The target is a response regulator from Nocardia.

Target sequence: MNTHQLSITRAPQPPIPPSHPAPASRVLVVERHATTAEMALLVLAAAGYDALHAGSGAQALTLTPQWHPDLILLDILLPDLSGIDVCLRLCQTSSAPVMIVTAETEPAIIDLALTAGACDYLPKPFRTADLITRIGTRLGR

Starting minibinder sequence: MLTREERRLLRMKRNAEKLHDLLEDAADIHRYRVREGAVSPRRARRISRRYRRGARRVQQKFDEYFDARDAYLADLA

The predicted pose of the binder on its target:
């Protein structure tokens, strides 16, 4: 019943889209948990984005040059590689902004990710409206 | 005051609830964009399929929690 907390007040697409459809921006979601990723993909699709899932750091590094995302959501808690190392490599090899979305809260670790080139940090759990607004900001919307 | 097992159960429940919240937020966003005329029929069908899949997965997470809770309570008896 807490509708005032929902995304209704800050929907990520505030201006009425023009009648011409622009190509949907591409968001790569790097997330180890399949169900969490499925929900993120649903939220992003509902918000008008094309979203693709990478379940590991290695997959993110493989998919990025193939799919050319416009933005990368990176959870640094990855099953296979250092999330900081993945962040660094993504920032060095792609022009897409990398936004950290993670349950990690240690300030030194977050500082390492930002130093590696991440443009933003959003702690889990997050409000969906905050996620969508931050994505829009980074994509110039 | 909570035991280790009770804390684990609470985390399972909280995780299921977070996933449910995301599902509901997606529905709200989708309804808003449909009202704005911003969603093609093909995209709407894709979102509906994802939503139904997501709803099944959320139910699965609640079922996992309920099963674990029932097993824990049975072990106390």
């Amino acid at each position: 019943m807490n509708t005032h907390q929902l995304s209704i007040t800050r929907a990520p697409q505030p201006p009425i889209p023009p009648s011409h459809p622009a190509p949907a921006s591409r968001v790569l979601v790097v997330e180890r948990h399949a169900t969490t990723a499925e929900m993120a993909l649903l939220v992003l699709a509902a918000a008008g984005y094309d979203a693709l899932h990478a379940g590991s750091g290695a997959q993110a590094l493989t998919l990025t040059p193939q799919w050319h995302p416009d933005l990368i959501l990176l959870d640094i808690l990855l099953p296979d590689l250092s999330g900081i190392d993945v962040c660094l490599r993504l920032c060095q090899t792609s022009s897409a902004p990398v936004m950290i979305v993670t349950a990690e809260t240690e300030p030194a670790i977050i500082d390492l990710a930002l130093t590696a080139g991440a443009c933003d940090y959003l702690p889990k759990p997050f409000r969906t409206a905050d996620l969508i607004t931050r994505i829009g900001t980074r994509l110039g919307r | 005051m909570l035991t280790r097992e009770e804390r684990r159960l609470l985390r399972m429940k909280r995780n299921a609830e977070k996933l449910h919240d995301l599902l509901e937020d997606a529905a709200d966003i989708h309804r808003y964009r449909v009202r704005e005329g911003a969603v093609s029929p093909r995209r709407a069908r894709r979102i509906s399929r994802r939503y139904r899949r997501g709803a099944r997965r959320v139910q699965q997470k609640f079922d996992e929690y309920f099963d674990a809770r029932d097993a824990y309570l049975a072990d106390l008896a």

All structures and binding changes described here were predicted by computation, not observed in experiments.

## Mutant 1: Arg33Gln

Arg33Gln, in the binder's first helix, sharply lowered predicted affinity relative to the starting design. Arg33 had hydrogen-bonded to the backbone of target Ala46 and rested against Ala47, at the end of a target helix. The mutant could not be placed reliably and was dropped. Glutamine may have lacked the reach or positive charge that suits exposed carbonyls at a helix end.

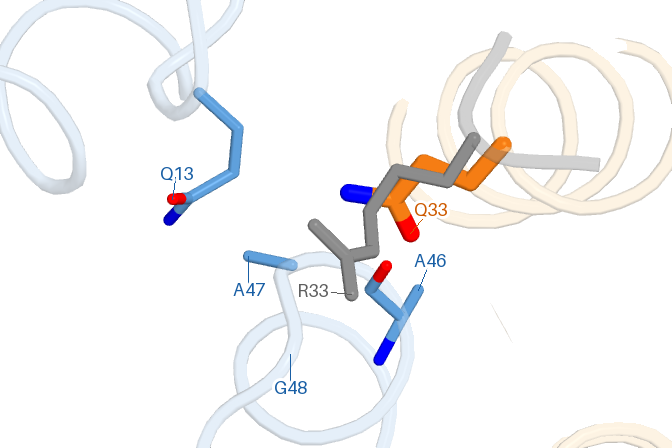
Arg33Gln overlaid on the earlier pose, with the old side chain gray, the new one orange, and target Gln13, Ala46, Ala47 and Gly48 blue. Dashes in these pictures mark polar contacts in a single prediction; the text goes by what most predictions agree on, which may be fewer bonds.

## Mutant 2: Arg57Ser

With Arg57Ser, in the second helix, predicted binding improved over the starting design. The arginine had lain against target Thr35 and Glu38, whereas serine hydrogen-bonded to Glu38. A short hydroxyl side chain may have fitted beside this acidic residue better than a long, flexible one. The substitution was kept.

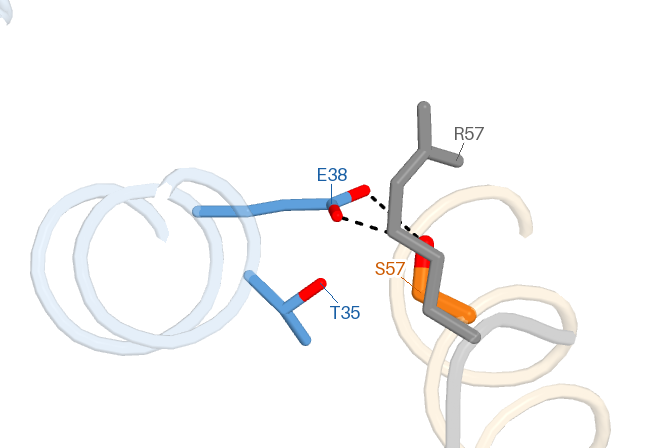
Arg57Ser beside target Thr35 and Glu38.

## Mutant 3: Leu23Ile

Against the best design so far, Leu23Ile lost heavily on predicted affinity. Leu23, in the first helix, had contacted target Met39, and the mutant had no dependable binding arrangement. Isoleucine is similarly hydrophobic but branches closer to the backbone, so shape probably mattered here. Leucine stayed.

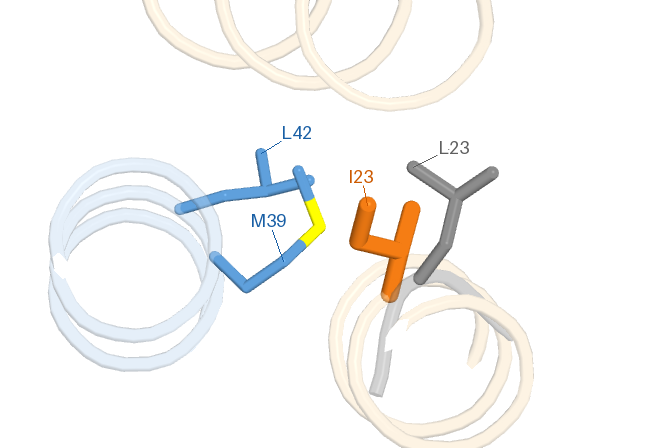
Leu23Ile overlaid on the earlier pose, with target Met39 and Leu42.

## Mutant 4: Asp67Ala

When Asp67Ala was applied to the second helix, predicted binding went up. Neither residue made steady contact with the target, although the backbone of binder Gly54 gained a hydrogen bond to target Glu38. Alanine favors helices more than aspartate does, so the benefit may have been indirect. It was carried forward with Arg57Ser.

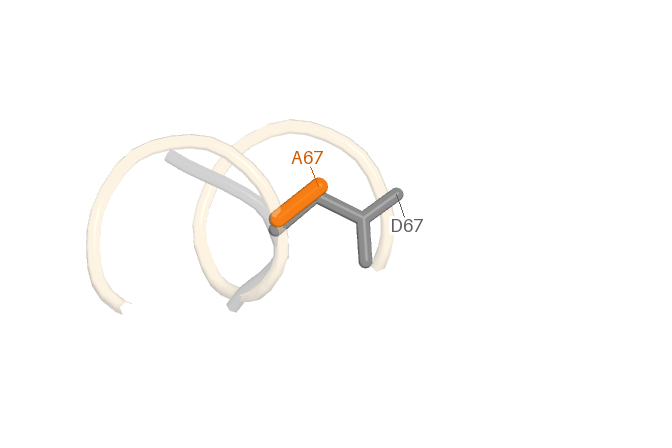
Asp67Ala, with no target residue near enough to show.

## Mutant 5: Ala26Leu

The Ala26Leu mutant was predicted to bind far less strongly than the best design so far. Ala26, in the first helix, had sat against target Leu42 and Val43. With leucine no convincing complex emerged, which suggested too little room between the helices for a larger side chain. Alanine was retained.

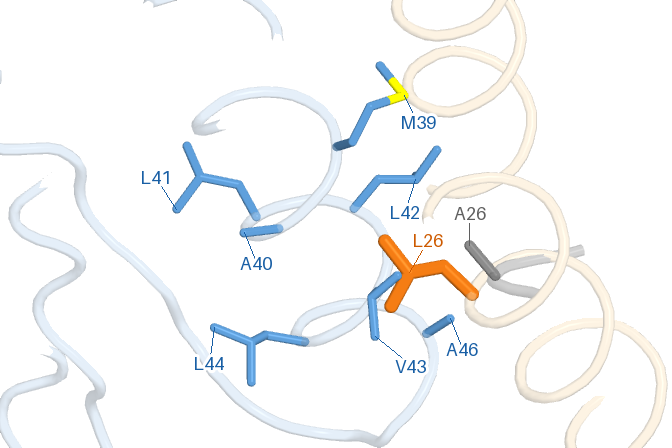
Ala26Leu overlaid on the earlier pose, among target residues including Met39, Leu42, Val43 and Ala46.

## Mutant 6: Asp25Gly

Asp25Gly, in the first helix, left predicted affinity about level with the best design so far. Aspartate had touched and hydrogen-bonded to target Thr128, which glycine only grazed. Elsewhere, binder Leu22 gained contact with target Phe126, and binder Arg43 lost contact with target Gly48. The hydrogen bond appeared dispensable, but the substitution was not adopted.

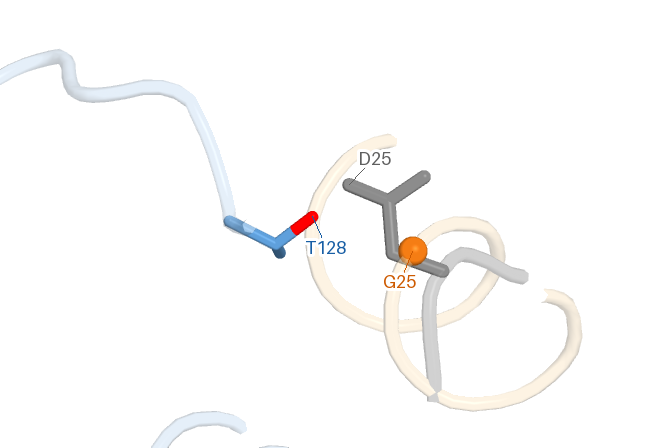
Asp25Gly beside target Thr128.

## Mutant 7: Arg43Pro

With Arg43Pro, modelled binding deteriorated severely. From the second helix, Arg43 had hydrogen-bonded to the backbones of target Ala45 and Tyr49, touched Gly48 and formed a salt bridge with Asp50. Proline cannot supply those polar interactions and may also have distorted the helix. The mutant's position on the target was uncertain, and it was discarded.

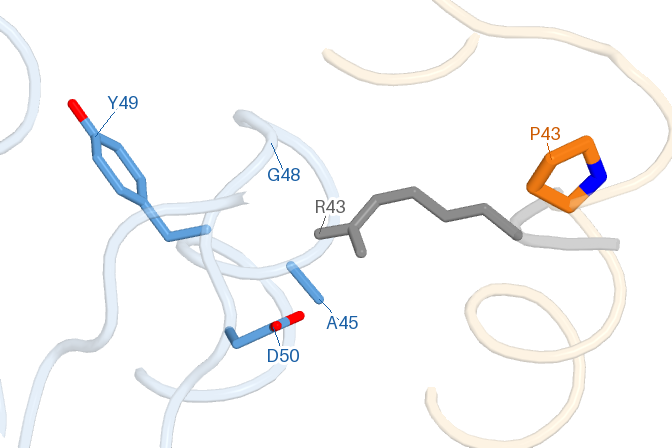
Arg43Pro overlaid on the earlier pose, with target Ala45, Gly48, Tyr49 and Asp50.

## Mutant 8: Tyr51Phe

Tyr51Phe roughly tied with the best design so far on predicted affinity. Either ring reached from the second helix to target Leu42, although binder Arg43 lost its contact with target Gly48 in the mutant. The tyrosine hydroxyl seemed to add little against this nonpolar partner. Tyrosine remained in place.

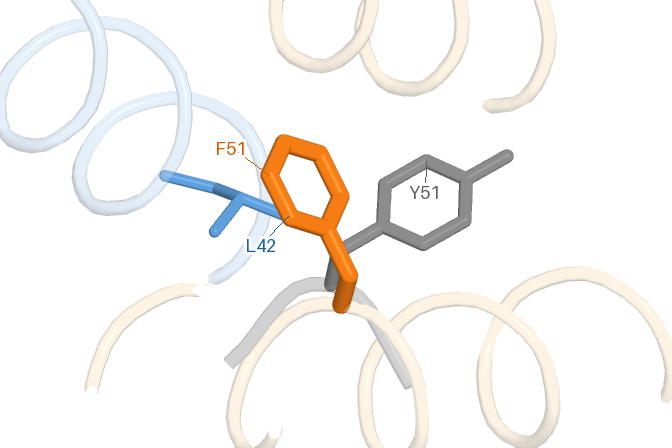
Tyr51Phe beside target Leu42.

## Mutant 9: Leu19Ala

When Leu19Ala was introduced into the first helix, predicted binding fell steeply. Leucine had covered target Thr35, Thr36 and Met39, while alanine scarcely reached Met39. Binder Gly54 and Ser57 also lost their hydrogen bonds to target Glu38, and binder Val58 parted from target Met39. New contacts from binder Ile47 and Arg50 apparently did not compensate. Leucine, whose bulk probably helped seat both helices, was retained.

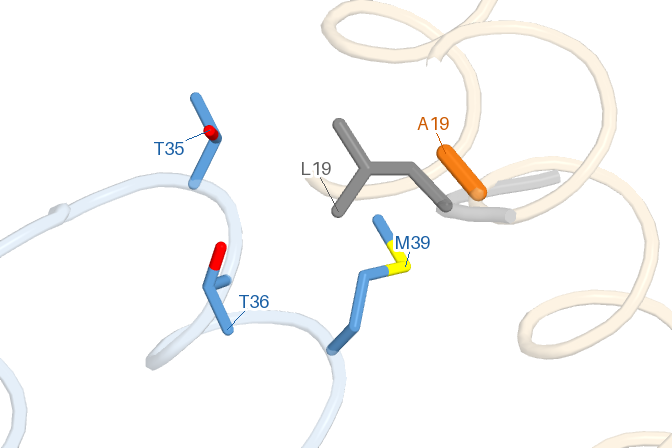
Leu19Ala with target Thr35, Thr36 and Met39.

## Mutant 10: Lys18Trp

The Lys18Trp mutant was predicted to bind far more strongly than the best design so far. Lysine, in the first helix, had only brushed target Pro125. Tryptophan lay against target Thr36 and the loop residues Lys124, Pro125 and Phe126, and hydrogen-bonded to the Phe126 backbone. Binder Leu22 also gained contact with that phenylalanine, while binder Arg43 lost target Gly48.

A broad ring carrying a hydrogen-bond donor probably suited the loop's mix of nonpolar surface and exposed backbone. The substitution joined Arg57Ser and Asp67Ala.

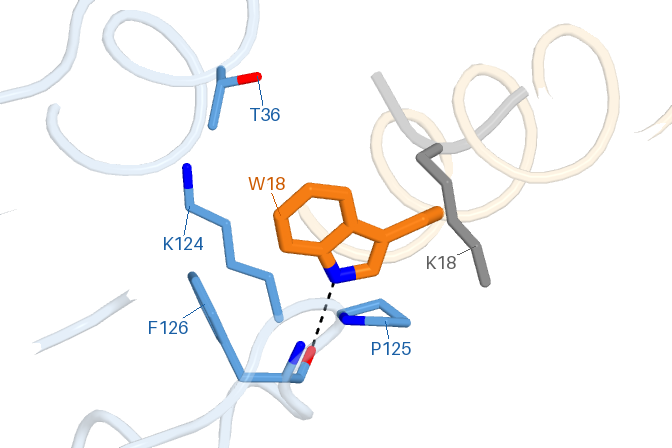
Lys18Trp with target Thr36, Lys124, Pro125 and Phe126.

## Mutant 11: Gly54Met

Gly54Met, in the second helix, neither raised nor lowered predicted affinity appreciably. Methionine replaced glycine's backbone hydrogen bond to target Glu38 with packing against Glu38, Met39 and Leu42, and binder Leu22 reached target Thr128. However, binder Leu19 lost target Thr35 and Thr36, and binder Ser57 lost its hydrogen bond. Gains and losses may have cancelled, and glycine stayed.

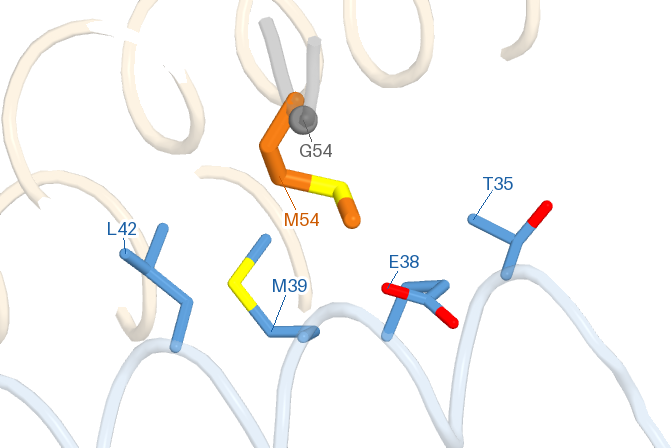
Gly54Met with target Thr35, Glu38, Met39 and Leu42.

## Mutant 12: Leu22Phe

With Leu22Phe, in the first helix, computed binding weakened relative to the best design so far. Phenylalanine kept leucine's contacts with target Met39 and Phe126 and added Val43. Other gains included a salt bridge from binder Arg46 to target Asp50, but binder Gly54 lost its hydrogen bond to target Glu38. The contacts did not readily explain the decline, though the larger ring may have strained the fit. It was not kept.

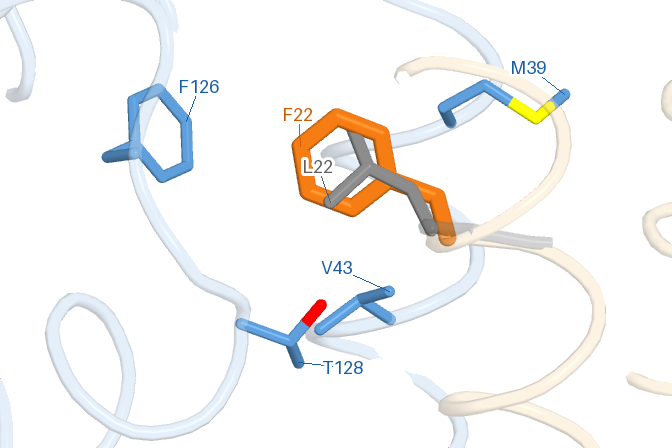
Leu22Phe with target Met39, Val43, Phe126 and Thr128.

## Mutant 13: Asp25Asn

Against the best design so far, Asp25Asn came out about even on predicted affinity. Asparagine preserved both the packing and the hydrogen bond with target Thr128. Together with the glycine result, this suggested that binder position 25 did not need a negative charge. Aspartate stayed.

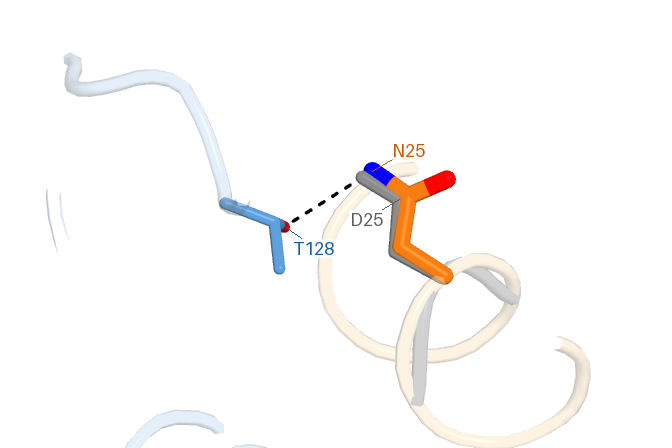
Asp25Asn beside target Thr128.

## Mutant 14: Glu36Pro

When Glu36Pro was applied late in the first helix, predicted binding went down. Neither residue touched the target steadily. Nevertheless, binder Ile29 lost target Ala47, and binder Arg33 and Gly54 lost their hydrogen bonds, while binder Ser57 gained contact with target Thr35. Proline probably disturbed the helix and shifted its neighbors. The mutant was set aside.

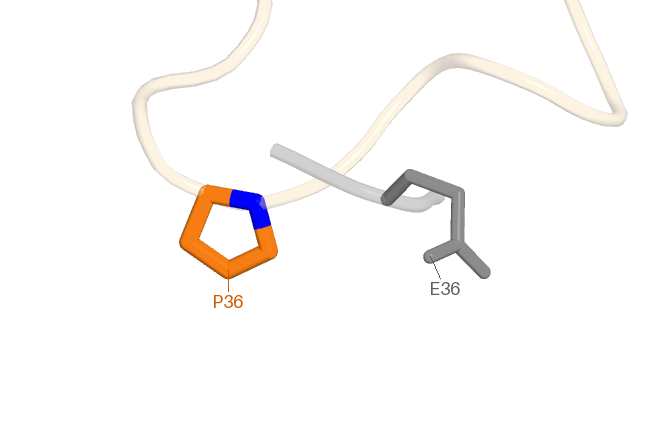
Glu36Pro with the earlier binder overlaid on the new pose and no target residue near enough to show.

## Mutant 15: Gly54Pro

The Gly54Pro mutant was predicted to bind much more weakly than the best design so far. Proline touched target Glu38 and Leu42 but lacked glycine's backbone hydrogen bond. Binder Ile29 and Arg33 lost target Ala47, and binder Arg43 lost its bond to target Ala45. Methionine had given up the same Glu38 bond without a net penalty, so distortion of the second helix was the likelier cause. Glycine was retained.

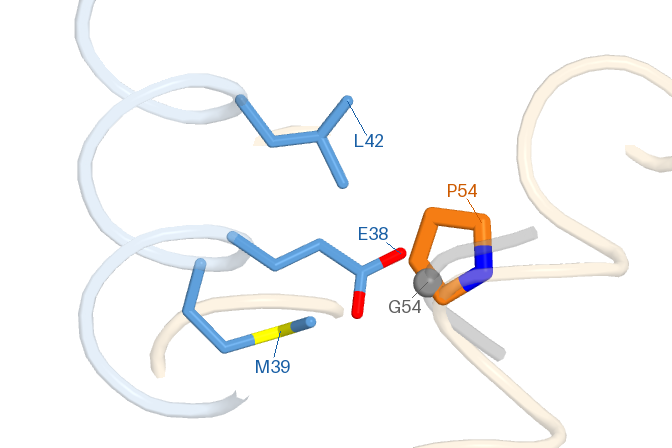
Gly54Pro with target Glu38, Met39 and Leu42.

## Mutant 16: Arg33Lys

Arg33Lys left predicted affinity essentially unchanged. Lysine still rested against target Ala47 and hydrogen-bonded to its backbone instead of that of Ala46, while binder Ile29 lost contact with target Ala47. Set beside the glutamine result, this suggested that a long, positive side chain mattered more than the exact bonding partner. Arginine stayed.

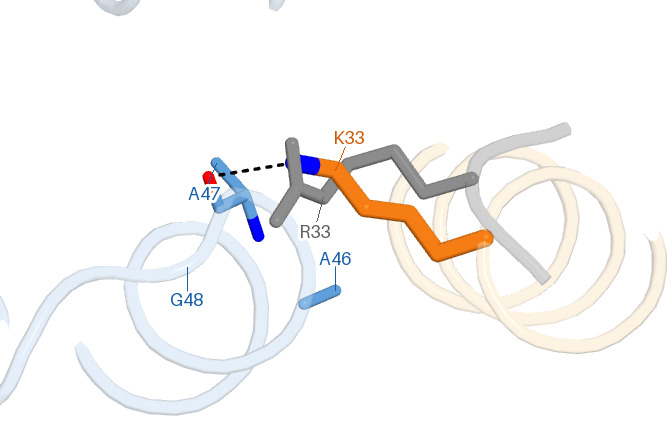
Arg33Lys with target Ala46, Ala47 and Gly48.

## The final design

The best design overall combined Lys18Trp, Arg57Ser and Asp67Ala, and was predicted to bind far better than the starting design, with a confidently modelled interface.

Final sequence: MLTREERRLLRMKRNAEWLHDLLEDAADIHRYRVREGAVSPRRARRISRRYRRGARSVQQKFDEYFAARDAYLADLA

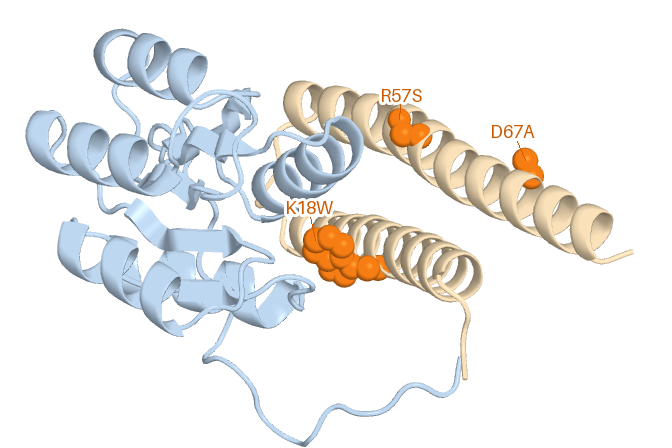
The final complex, with the target pale blue, the binder pale orange and the substituted side chains as orange spheres.

## What the target wants from a binder

The predictions favored close hydrophobic packing along the target helix from Thr35 to Ala47, extended to the Lys124 to Phe126 loop by tryptophan at binder position 18. On the binder, they preferred leucine at 19, 22 and 23 and a small alanine at 26. Toward the end of the target helix, they favored long, positive donors to the target backbone: arginine or lysine at binder position 33, and arginine at 43, although only proline was compared there.

Binder position 57 did better with serine facing target Glu38, and position 67 with alanine away from the interface. Binder positions 25, 51 and 54 allowed some latitude, accepting glycine or asparagine at 25, phenylalanine at 51 and methionine at 54. The predictions argued against shrinking binder Leu19, enlarging Leu22 or Ala26, moving the branch of Leu23, replacing Arg33 with glutamine, or placing proline in either helix, even where it would not touch the target.